# Editing an antibody against a PAS domain S-box protein

A helical tyrosine stood out in the site on this PAS domain S-box protein, met by loops from both chains of an antibody Fv. Around it lay hydrophobic side chains, an arginine and a strand bearing glutamates. Every structure and binding outcome here came from computation, and none from experiment.

Target: MLELAVVMNAQGVVEEWTPPAVEFFGFSAEEAVGKSLGDLIVPEALRPYHDMGFKRYVQTRQAHCVGFVVEIEALHKDGRLVPIEMKILPTEASEDLLFQAHIRRLTPES

Starting antibody: VH: EVQLVESGGGLIQPGGSLRLSCAASGLTSSNSLMHWVRQAPGKGLEWVSVLVDERLIKYADSVKGRFTISRNNSKNTLYLQMNSLRAEDTAIYYCAREKDFSDNSWGQGTLVTVSS VL: DIQMTQSPSSVSASVGDRVTITCRASQGINDWLAWYQQKPGKAPQLLIYAADELQSGVPPRFSGSGSGTDFTLTITSLQPEDFASYYCQQLNLLNPYTFGGGTKVEIK

Computed backbone of the complex, before any changes:
Amino acid sequence: MLELAVVMNAQGVVEEWTPPAVEFFGFSAEEAVGKSLGDLIVPEALRPYHDMGFKRYVQTRQAHCVGFVVEIEALHKDGRLVPIEMKILPTEASEDLLFQAHIRRLTPES
Amino acid sequence: EVQLVESGGGLIQPGGSLRLSCAASGLTSSNSLMHWVRQAPGKGLEWVSVLVDERLIKYADSVKGRFTISRNNSKNTLYLQMNSLRAEDTAIYYCAREKDFSDNSWGQGTLVTVSS
Amino acid sequence: DIQMTQSPSSVSASVGDRVTITCRASQGINDWLAWYQQKPGKAPQLLIYAADELQSGVPPRFSGSGSGTDFTLTITSLQPEDFASYYCQQLNLLNPYTFGGGTKVEIK
């Protein structure tokens, strides 16, 4: 299964949206960059939980080596849901505090 | 201040069907999670189903294929269609609304008894 | 599915006692855990969200702690109105929401 990475800032705003992310989610880089990752791929009613969890992770820094791990039904641009694991870690080389979200598709339970 | 009122409970034989309703009143938002939670007599709480939005609905394994959650937005009403009822489905059924972490409302419950 | 193991199943305590209730998740759930209080004949009421945030109107004698898999609800000075059952609930965004088995607190 394809694993991909995107880059966002400490507020969860997308700064890099890779060609694999375009293929996976359907949003172009022009549509995604500058928008909240939560607003793009998290169902609206679940956004506060995702956004609060990430915000607390950024503020505490207590789990930097483990990362912020989320399993969720993510939105494709066409509205269908894709189960994913998203592991968010700070980047090592950034002057600004930036984060990589490592995303992989989960196998649907049958 | 959202108020929730469940109705439609009653006595039914095994294999029967019931539809529960949860009427919401007060100012409500379309961006909330709507749950059904049940509690068998003298037992703990058991999550039954959530409606996140029309595309994202989840069920407990014990009710999958038998129960269907739905809503009518024009009536501010959540439904639980329960088919092929079993004795172990006997419980008080609560409707619950959750928005954000802290905006949490529960109804008072409606009793469903499945007995011969 | 995520299993929530809550202990103890019951506790008998005196007014003024400290009561500790624990929940353990079968896998990591970050801090997505809530605590509910349920009095006899009533619907559950939210006490604590996000593992350690007190709901508005909840007395400060209640506190929550923990993250990952191990979580604790503490009542630092038990009052007569605290006679109730307590439940933890995990709020994982993919898996079915799961309650712990509950803890009945009896005031003696």
């Amino acid at each position: 299964m394809l694993e991909l990475a995107v880059v966002m800032n400490a507020q969860g705003v997308v700064e890099e949206w890779t060609p694999p992310a375009v293929e996976f989610f359907g949003f172009s880089a022009e549509e995604a960059v500058g928008k909240s990752l939560g607003d793009l791929i998290v169902p609206e009613a679940l956004r506060p939980y995702h956004d609060m969890g990430f915000k607390r992770y950024v503020q505490t820094r207590q789990a930097h080596c483990v990362g912020f791990v989320v399993e969720i039904e993510a939105l494709h641009k066409d509205g269908r849901l894709v189960p994913i694991e998203m592991k968010i870690l700070p980047t090592e080389a950034s002057e600004d505090l930036l984060f990589q979200a490592h995303i992989r598709r989960l196998t649907p339970e049958s | 201040e959202v108020q929730l009122v469940e109705s439609g409970g009653g006595l039914i034989q095994p294999g029967g069907s019931l539809r529960l309703s949860c009427a919401a009143s007060g100012l409500t938002s379309s961006n909330s999670l709507m749950h059904w939670v049940r509690q068998a007599p003298g037992k703990g709480l058991e999550w039954v189903s959530v409606l996140v939005d029309e595309r994202l609905i989840k069920y407990a394994d014990s009710v999958k294929g038998r129960f269907t959650i739905s809503r009518n937005n024009s009536k501010n009403t959540l439904y639980l269609q329960m088919n092929s009822l079993r004795a172990e489905d006997t419980a008080i059924y609560y409707c619950a609304r959750e928005k954000d972490f802290s905006d949490n409302s529960w109804g008072q419950g409606t009793l469903v008894t499945v007995s011969s | 599915d995520i299993q929530m193991t809550q202990s103890p199943s019951s506790v008998s305590a005196s007014v003024g006692d400290r009561v500790t209730i624990t929940c353990r998740a079968s896998q990591g759930i970050n801090d997505w855990l809530a605590w509910y209080q349920q009095k006899p004949g009533k619907a559950p009421q939210l006490l604590i969200y996000a593992a350690d945030e007190l709901q508005s109107g909840v007395p400060p004698r209640f506190s929550g702690s923990g993250s990952g898999t191990d979580f604790t609800l503490t009542i630092t000075s038990l009052q007569p109105e605290d006679f109730a059952s307590y439940y933890c609930q995990q709020l994982n965004l993919l898996n079915p929401y799961t309650f712990g088995g509950g803890t009945k607190v009896e005031i003696k």

Numbering runs sequentially along each chain, without a standard antibody scheme. Antibody residues are marked heavy-chain or light-chain. Each variant was built on the running best, initially the starting antibody, and its edits were kept only if it ranked higher.

## 1. Heavy-chain L56R/D100N/F101Y

Heavy-chain L56 originally lay against target E73 and L81, heavy-chain D100 met target P48 and Y49, and heavy-chain F101 touched target Y49 and M52. The variant ranked lower. The tyrosine added target P48, but the arginine lost target E73 and the asparagine lacked the backbone hydrogen bond to target Y49. No single edit could be blamed.

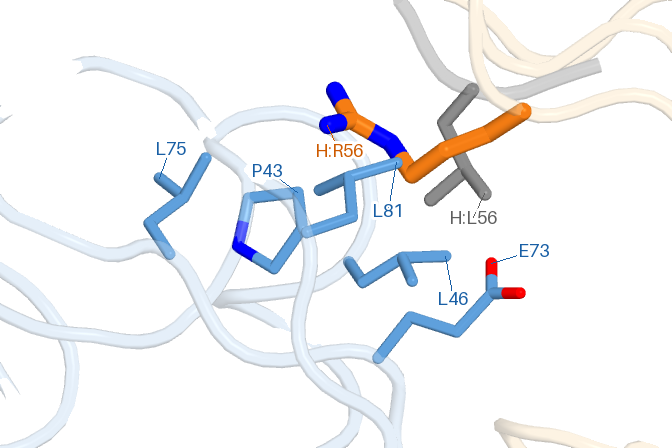
Heavy-chain L56R near target E73 and L81, with the old side chain gray, the new one orange and target residues blue. Each close-up shows one of several predicted models, with close polar atoms joined by dashes; the discussion ignores those that don't recur across predictions.

## 2. Light-chain W32F

The tryptophan rested on target F68 and V70 and hydrogen-bonded to the backbone of target Y49. With phenylalanine, predicted binding was essentially unchanged. The smaller ring lost that bond but added packing against target Y49 and G53, perhaps an even trade.

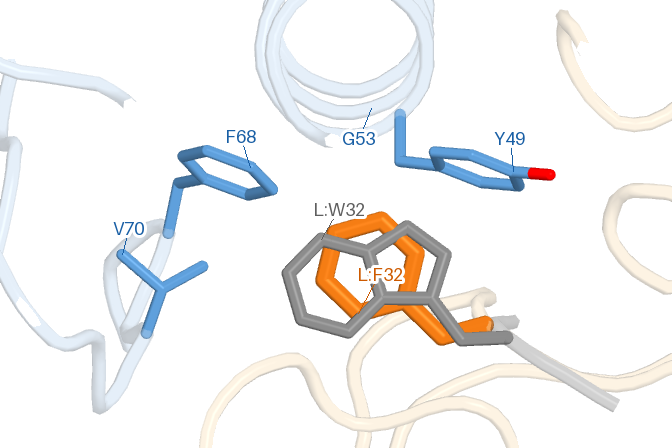
Light-chain W32F beside target Y49, G53, F68 and V70.

## 3. Heavy-chain L56W

Tryptophan replaced the leucine lying against target E73 and L81. The calculation strongly disfavored it. The complex could not be modelled reliably, so crowding by the large ring was only a guess.

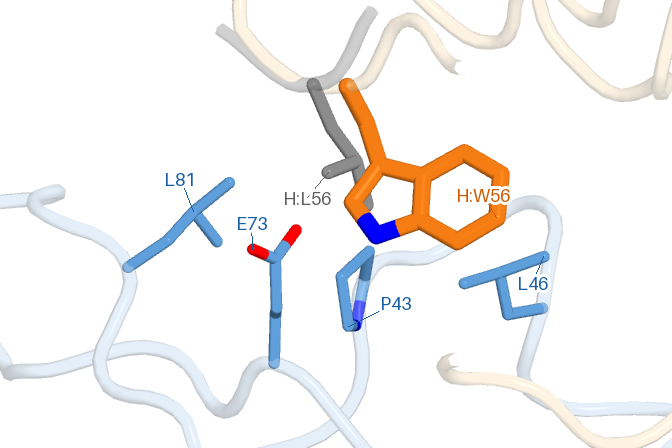
Heavy-chain L56W near target L46, E73 and L81.

## 4. Light-chain L91F

This CDR-L3 leucine had no consistent contact with the target. Phenylalanine was predicted to boost binding and entered the running best. Its ring reached target Y49, probably filling unused space with aromatic packing, while light-chain W32 gained contact with target G53.

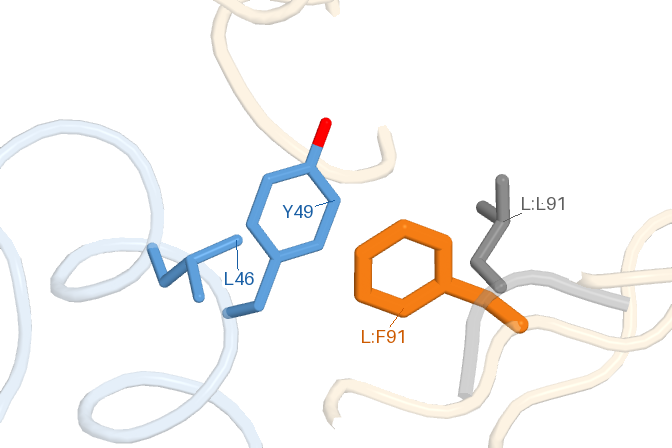
Light-chain L91F with target L46 and Y49.

## 5. Heavy-chain L33F

In the running best, this CDR-H1 leucine sat against target A45, L46 and Y49. Phenylalanine ranked lower. It lost target A45, and heavy-chain N31 stopped packing against target E44, suggesting that a rigid ring fitted this helical surface less well.

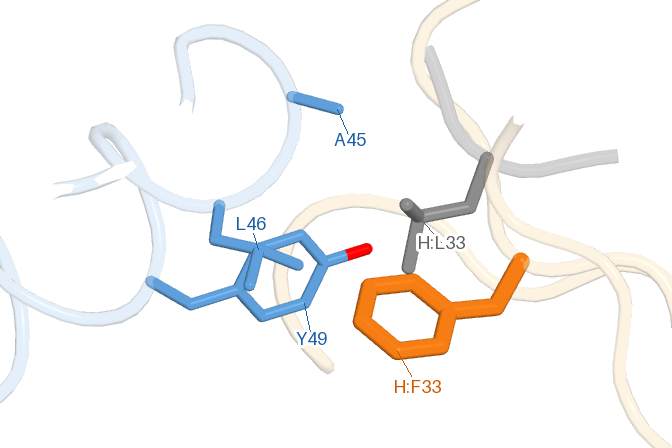
Heavy-chain L33F beside target A45, L46 and Y49.

## 6. Heavy-chain L33Y

The same leucine, touching target A45, L46 and Y49, became tyrosine. This edit was predicted to diminish binding sharply. The tyrosine lost target Y49 and heavy-chain V52 lost target L46, although light-chain N95 gained a hydrogen bond to target E71. Both rings may have been too bulky here, with the hydroxyl adding a cost of burial.

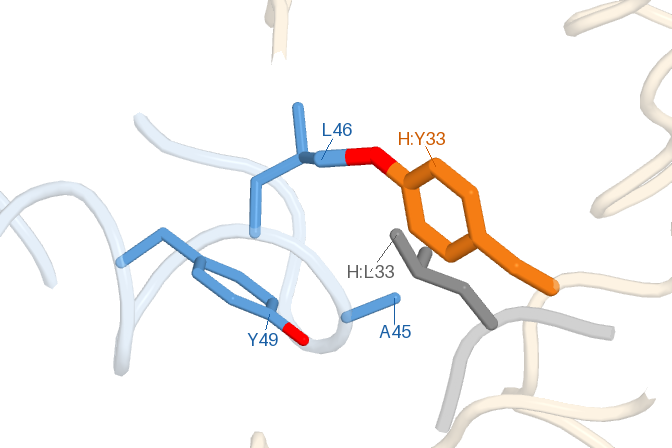
Heavy-chain L33Y beside target A45, L46 and Y49.

## 7. Light-chain D31N

This CDR-L1 aspartate formed a salt bridge with target R56. Its neutral counterpart was disfavored by the calculation. Asparagine still touched the arginine but could not pair with its charge, so charge probably mattered more than shape.

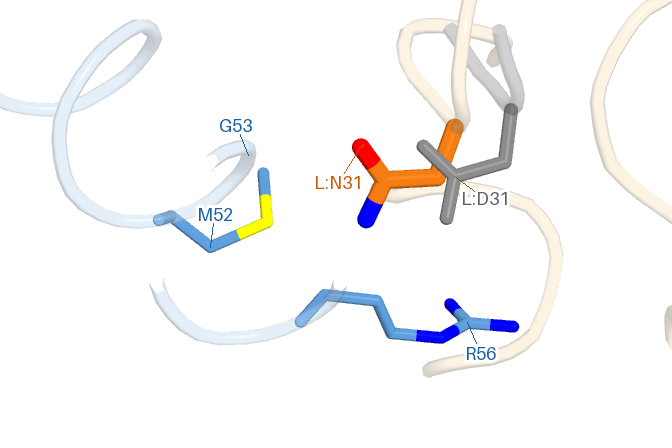
Light-chain D31N near target G53 and R56.

## 8. Heavy-chain S32V/D100F and light-chain N95E

Heavy-chain S32 grazed target A45, heavy-chain D100 brushed target P48 and Y49, and light-chain N95 had no stable partner. The variant ranked far lower. Although the phenylalanine packed against target P48, Y49 and M52, the glutamate sat near target E71. Repulsion between the acids was a plausible cause, but was not tested alone.

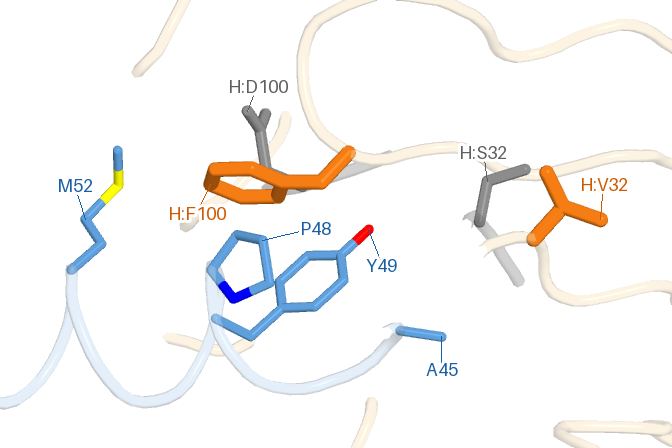
Heavy-chain S32V/D100F with target A45, P48, Y49 and M52.

## 9. Light-chain L93I

This CDR-L3 leucine nestled among target L46, Y49, H50, V70 and I72. Its isomer was predicted to diminish binding. Isoleucine kept only target L46 and I72, and light-chain L94 lost its backbone hydrogen bond to target E71. Branching closer to the backbone probably spoiled the fit.

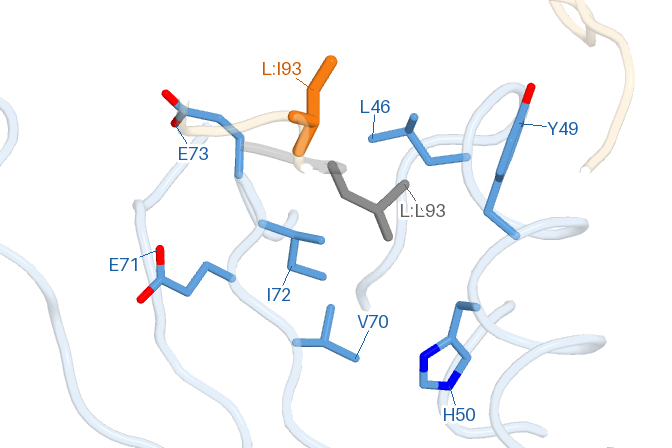
Light-chain L93I among target L46, Y49, H50, V70 and I72.

## 10. Light-chain N92H

Histidine replaced a CDR-L3 asparagine that only skimmed target E71. The calculation disfavored the change. The ring packed against that glutamate, while heavy-chain D100 gained target P48 and heavy-chain L33 lost target A45. These mixed shifts did not clearly explain the result.

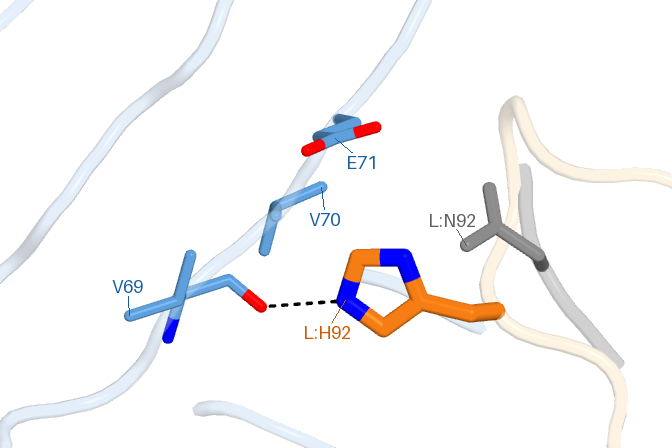
Light-chain N92H near target V69, V70 and E71.

## 11. Heavy-chain V52P/D100S and light-chain L93M

Heavy-chain V52 touched target L46, heavy-chain D100 grazed target P48 and Y49, and light-chain L93 filled the patch around target H50 and I72. The ranking hardly moved. Methionine preserved the leucine's contacts, perhaps through its flexibility. Serine remained peripheral, and proline merely brushed target A45.

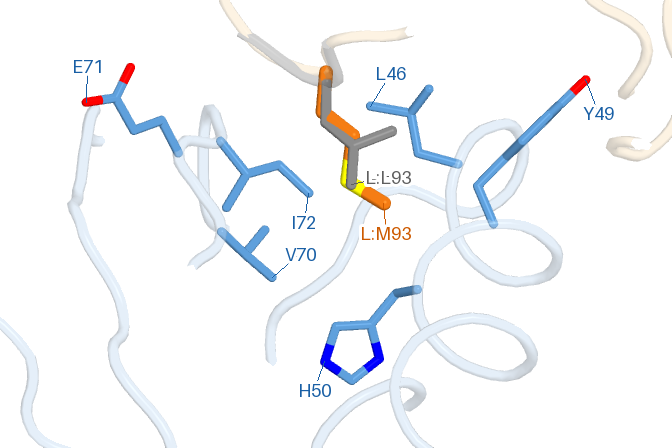
Light-chain L93M among target L46, Y49, H50, V70 and I72.

## 12. Heavy-chain E98S and light-chain N95G

Heavy-chain E98, in CDR-H3, leaned on target Y49 and hydrogen-bonded to it, while light-chain N95 had no lasting contact. The calculation favored the pair, and both edits were carried forward. Serine bonded to target Y49 through both side chain and backbone, and light-chain N92 gained a hydrogen bond to target E71. Serine may have been easier to bury than glutamate, or glycine may have relaxed its loop; their effects were not separated.

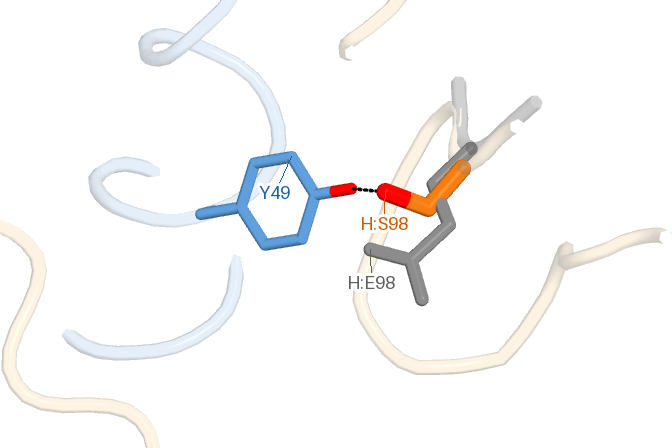
Heavy-chain E98S beside target Y49.

## 13. Heavy-chain R55L and light-chain W32F

Heavy-chain R55, in CDR-H2, hydrogen-bonded to the backbone of target G79, and light-chain W32 lay on target F68 and V70. The variant ranked about level with the running best. Leucine gave up the bond and only grazed target L81, while phenylalanine added target G53. The arginine's bond thus seemed dispensable.

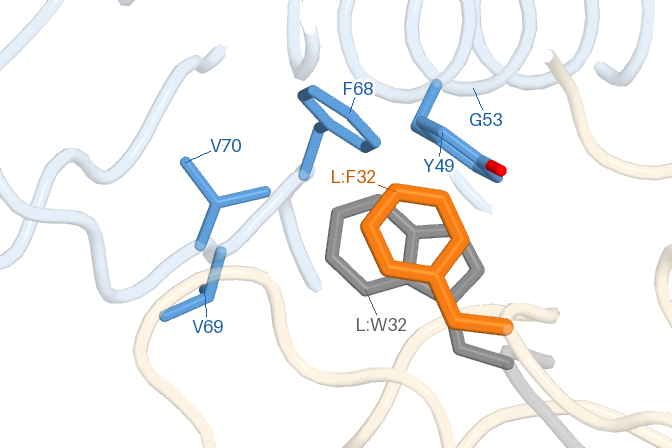
Light-chain W32F near target G53, F68 and V70.

## 14. Light-chain N30L/W32I

In CDR-L1, the asparagine bonded to the backbone of target V69, and the tryptophan covered target F68 and V70. Replacing both was predicted to diminish binding. Leucine took over the tryptophan's partners, and isoleucine met target Y49 and G53. Losing the hydrogen bond, the aromatic ring or both may have outweighed the new packing.

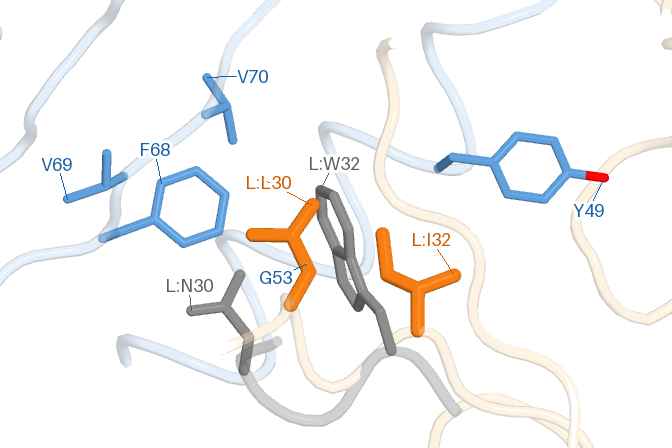
Light-chain N30L/W32I near target Y49, G53, F68 and V70, with the old binder laid onto the new pose.

## 15. Light-chain W32F/P96R/Y97T

The tryptophan still rested on target F68 and V70. In CDR-L3, the proline had no regular partner and the tyrosine brushed target L46. This variant ranked higher and became the running best. The new arginine and heavy-chain K58 both formed salt bridges with target E109, phenylalanine added target G53, and threonine made no steady contact. Since light-chain W32F had been neutral earlier, the gain probably involved the CDR-L3 edits, perhaps through charge pairing.

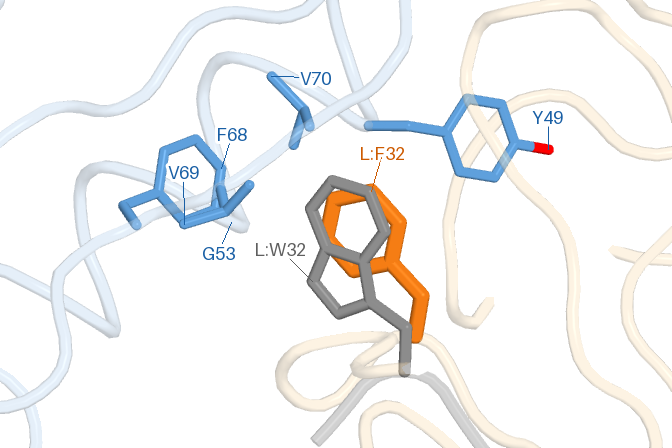
Light-chain W32F with target Y49, G53, F68 and V70.

## 16. Light-chain F91L/L93F/L94F

Light-chain F91 touched target Y49, while light-chain L93 and L94 packed along the target strand around I72 and hydrogen-bonded to its backbone. The calculation disfavored the variant. The restored leucine lost target Y49, and the new rings lost the backbone bonds and most of the packing. Either loss could have accounted for the outcome.

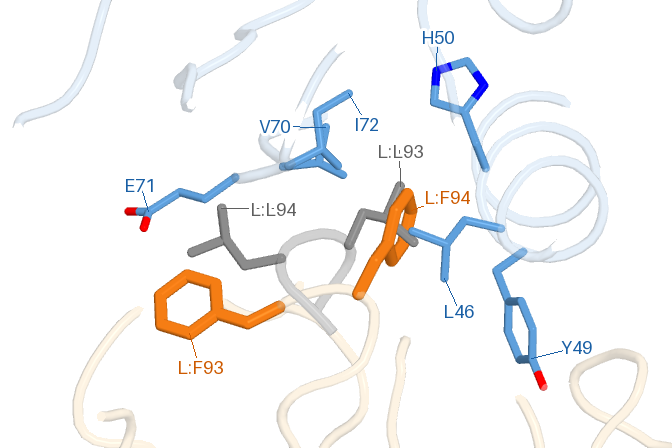
Light-chain L93F/L94F near target Y49, E71 and I72, with the old binder laid onto the new pose.

## 17. Heavy-chain S98Y and light-chain L93F/L94F

Heavy-chain S98 hydrogen-bonded to target Y49, and the two light-chain leucines paired with the target backbone around E71. The variant ranked lower. Both phenylalanines packed broadly, but the backbone bonds were again absent, and the tyrosine only skimmed target Y49. Larger side chains apparently could not make up for the lost hydrogen bonds.

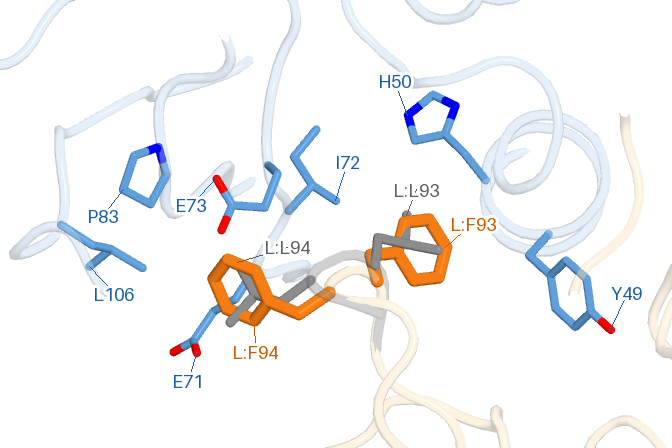
Light-chain L93F/L94F among target H50, E71, I72, E73 and P83.

## The final design and what the predictions favor

Variant 15 was the overall best and ranked far higher than the start. It carried heavy-chain E98S and light-chain W32F/L91F/N95G/P96R/Y97T.

Final antibody: VH: EVQLVESGGGLIQPGGSLRLSCAASGLTSSNSLMHWVRQAPGKGLEWVSVLVDERLIKYADSVKGRFTISRNNSKNTLYLQMNSLRAEDTAIYYCARSKDFSDNSWGQGTLVTVSS VL: DIQMTQSPSSVSASVGDRVTITCRASQGINDFLAWYQQKPGKAPQLLIYAADELQSGVPPRFSGSGSGTDFTLTITSLQPEDFASYYCQQFNLLGRTTFGGGTKVEIK

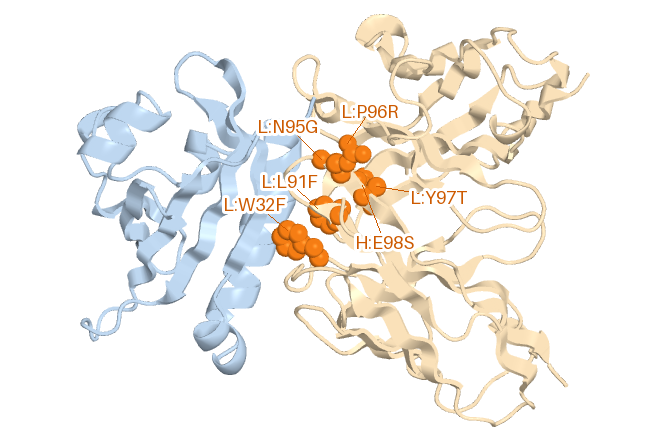
The final complex, with the target pale blue, the binder pale orange and side chains that differ from the start as orange spheres.

The predictions favored surrounding target Y49 with phenylalanine at light-chain 91 and leucine at heavy-chain 33, alongside heavy-chain F101 and a small hydrogen-bonding residue at heavy-chain 98. Along the target strand, they favored leucines at light-chain 93 and 94, which combined packing with backbone pairing. Either tryptophan or phenylalanine at light-chain 32 served to cover target F68 and V70.

The preferred design also matched charges: acidic light-chain D31, D52 and E53 faced target R56, heavy-chain K58 paired with target E73 and E109, and light-chain R96 shared target E109.

The calculations argued against aromatic bulk at heavy-chain 33 and 56, isoleucine at light-chain 93, histidine at light-chain 92 and removing the charge at light-chain 31. Less certainly, because the edits came in groups, they disfavored an acid near target E71 and paired phenylalanines at light-chain 93 and 94.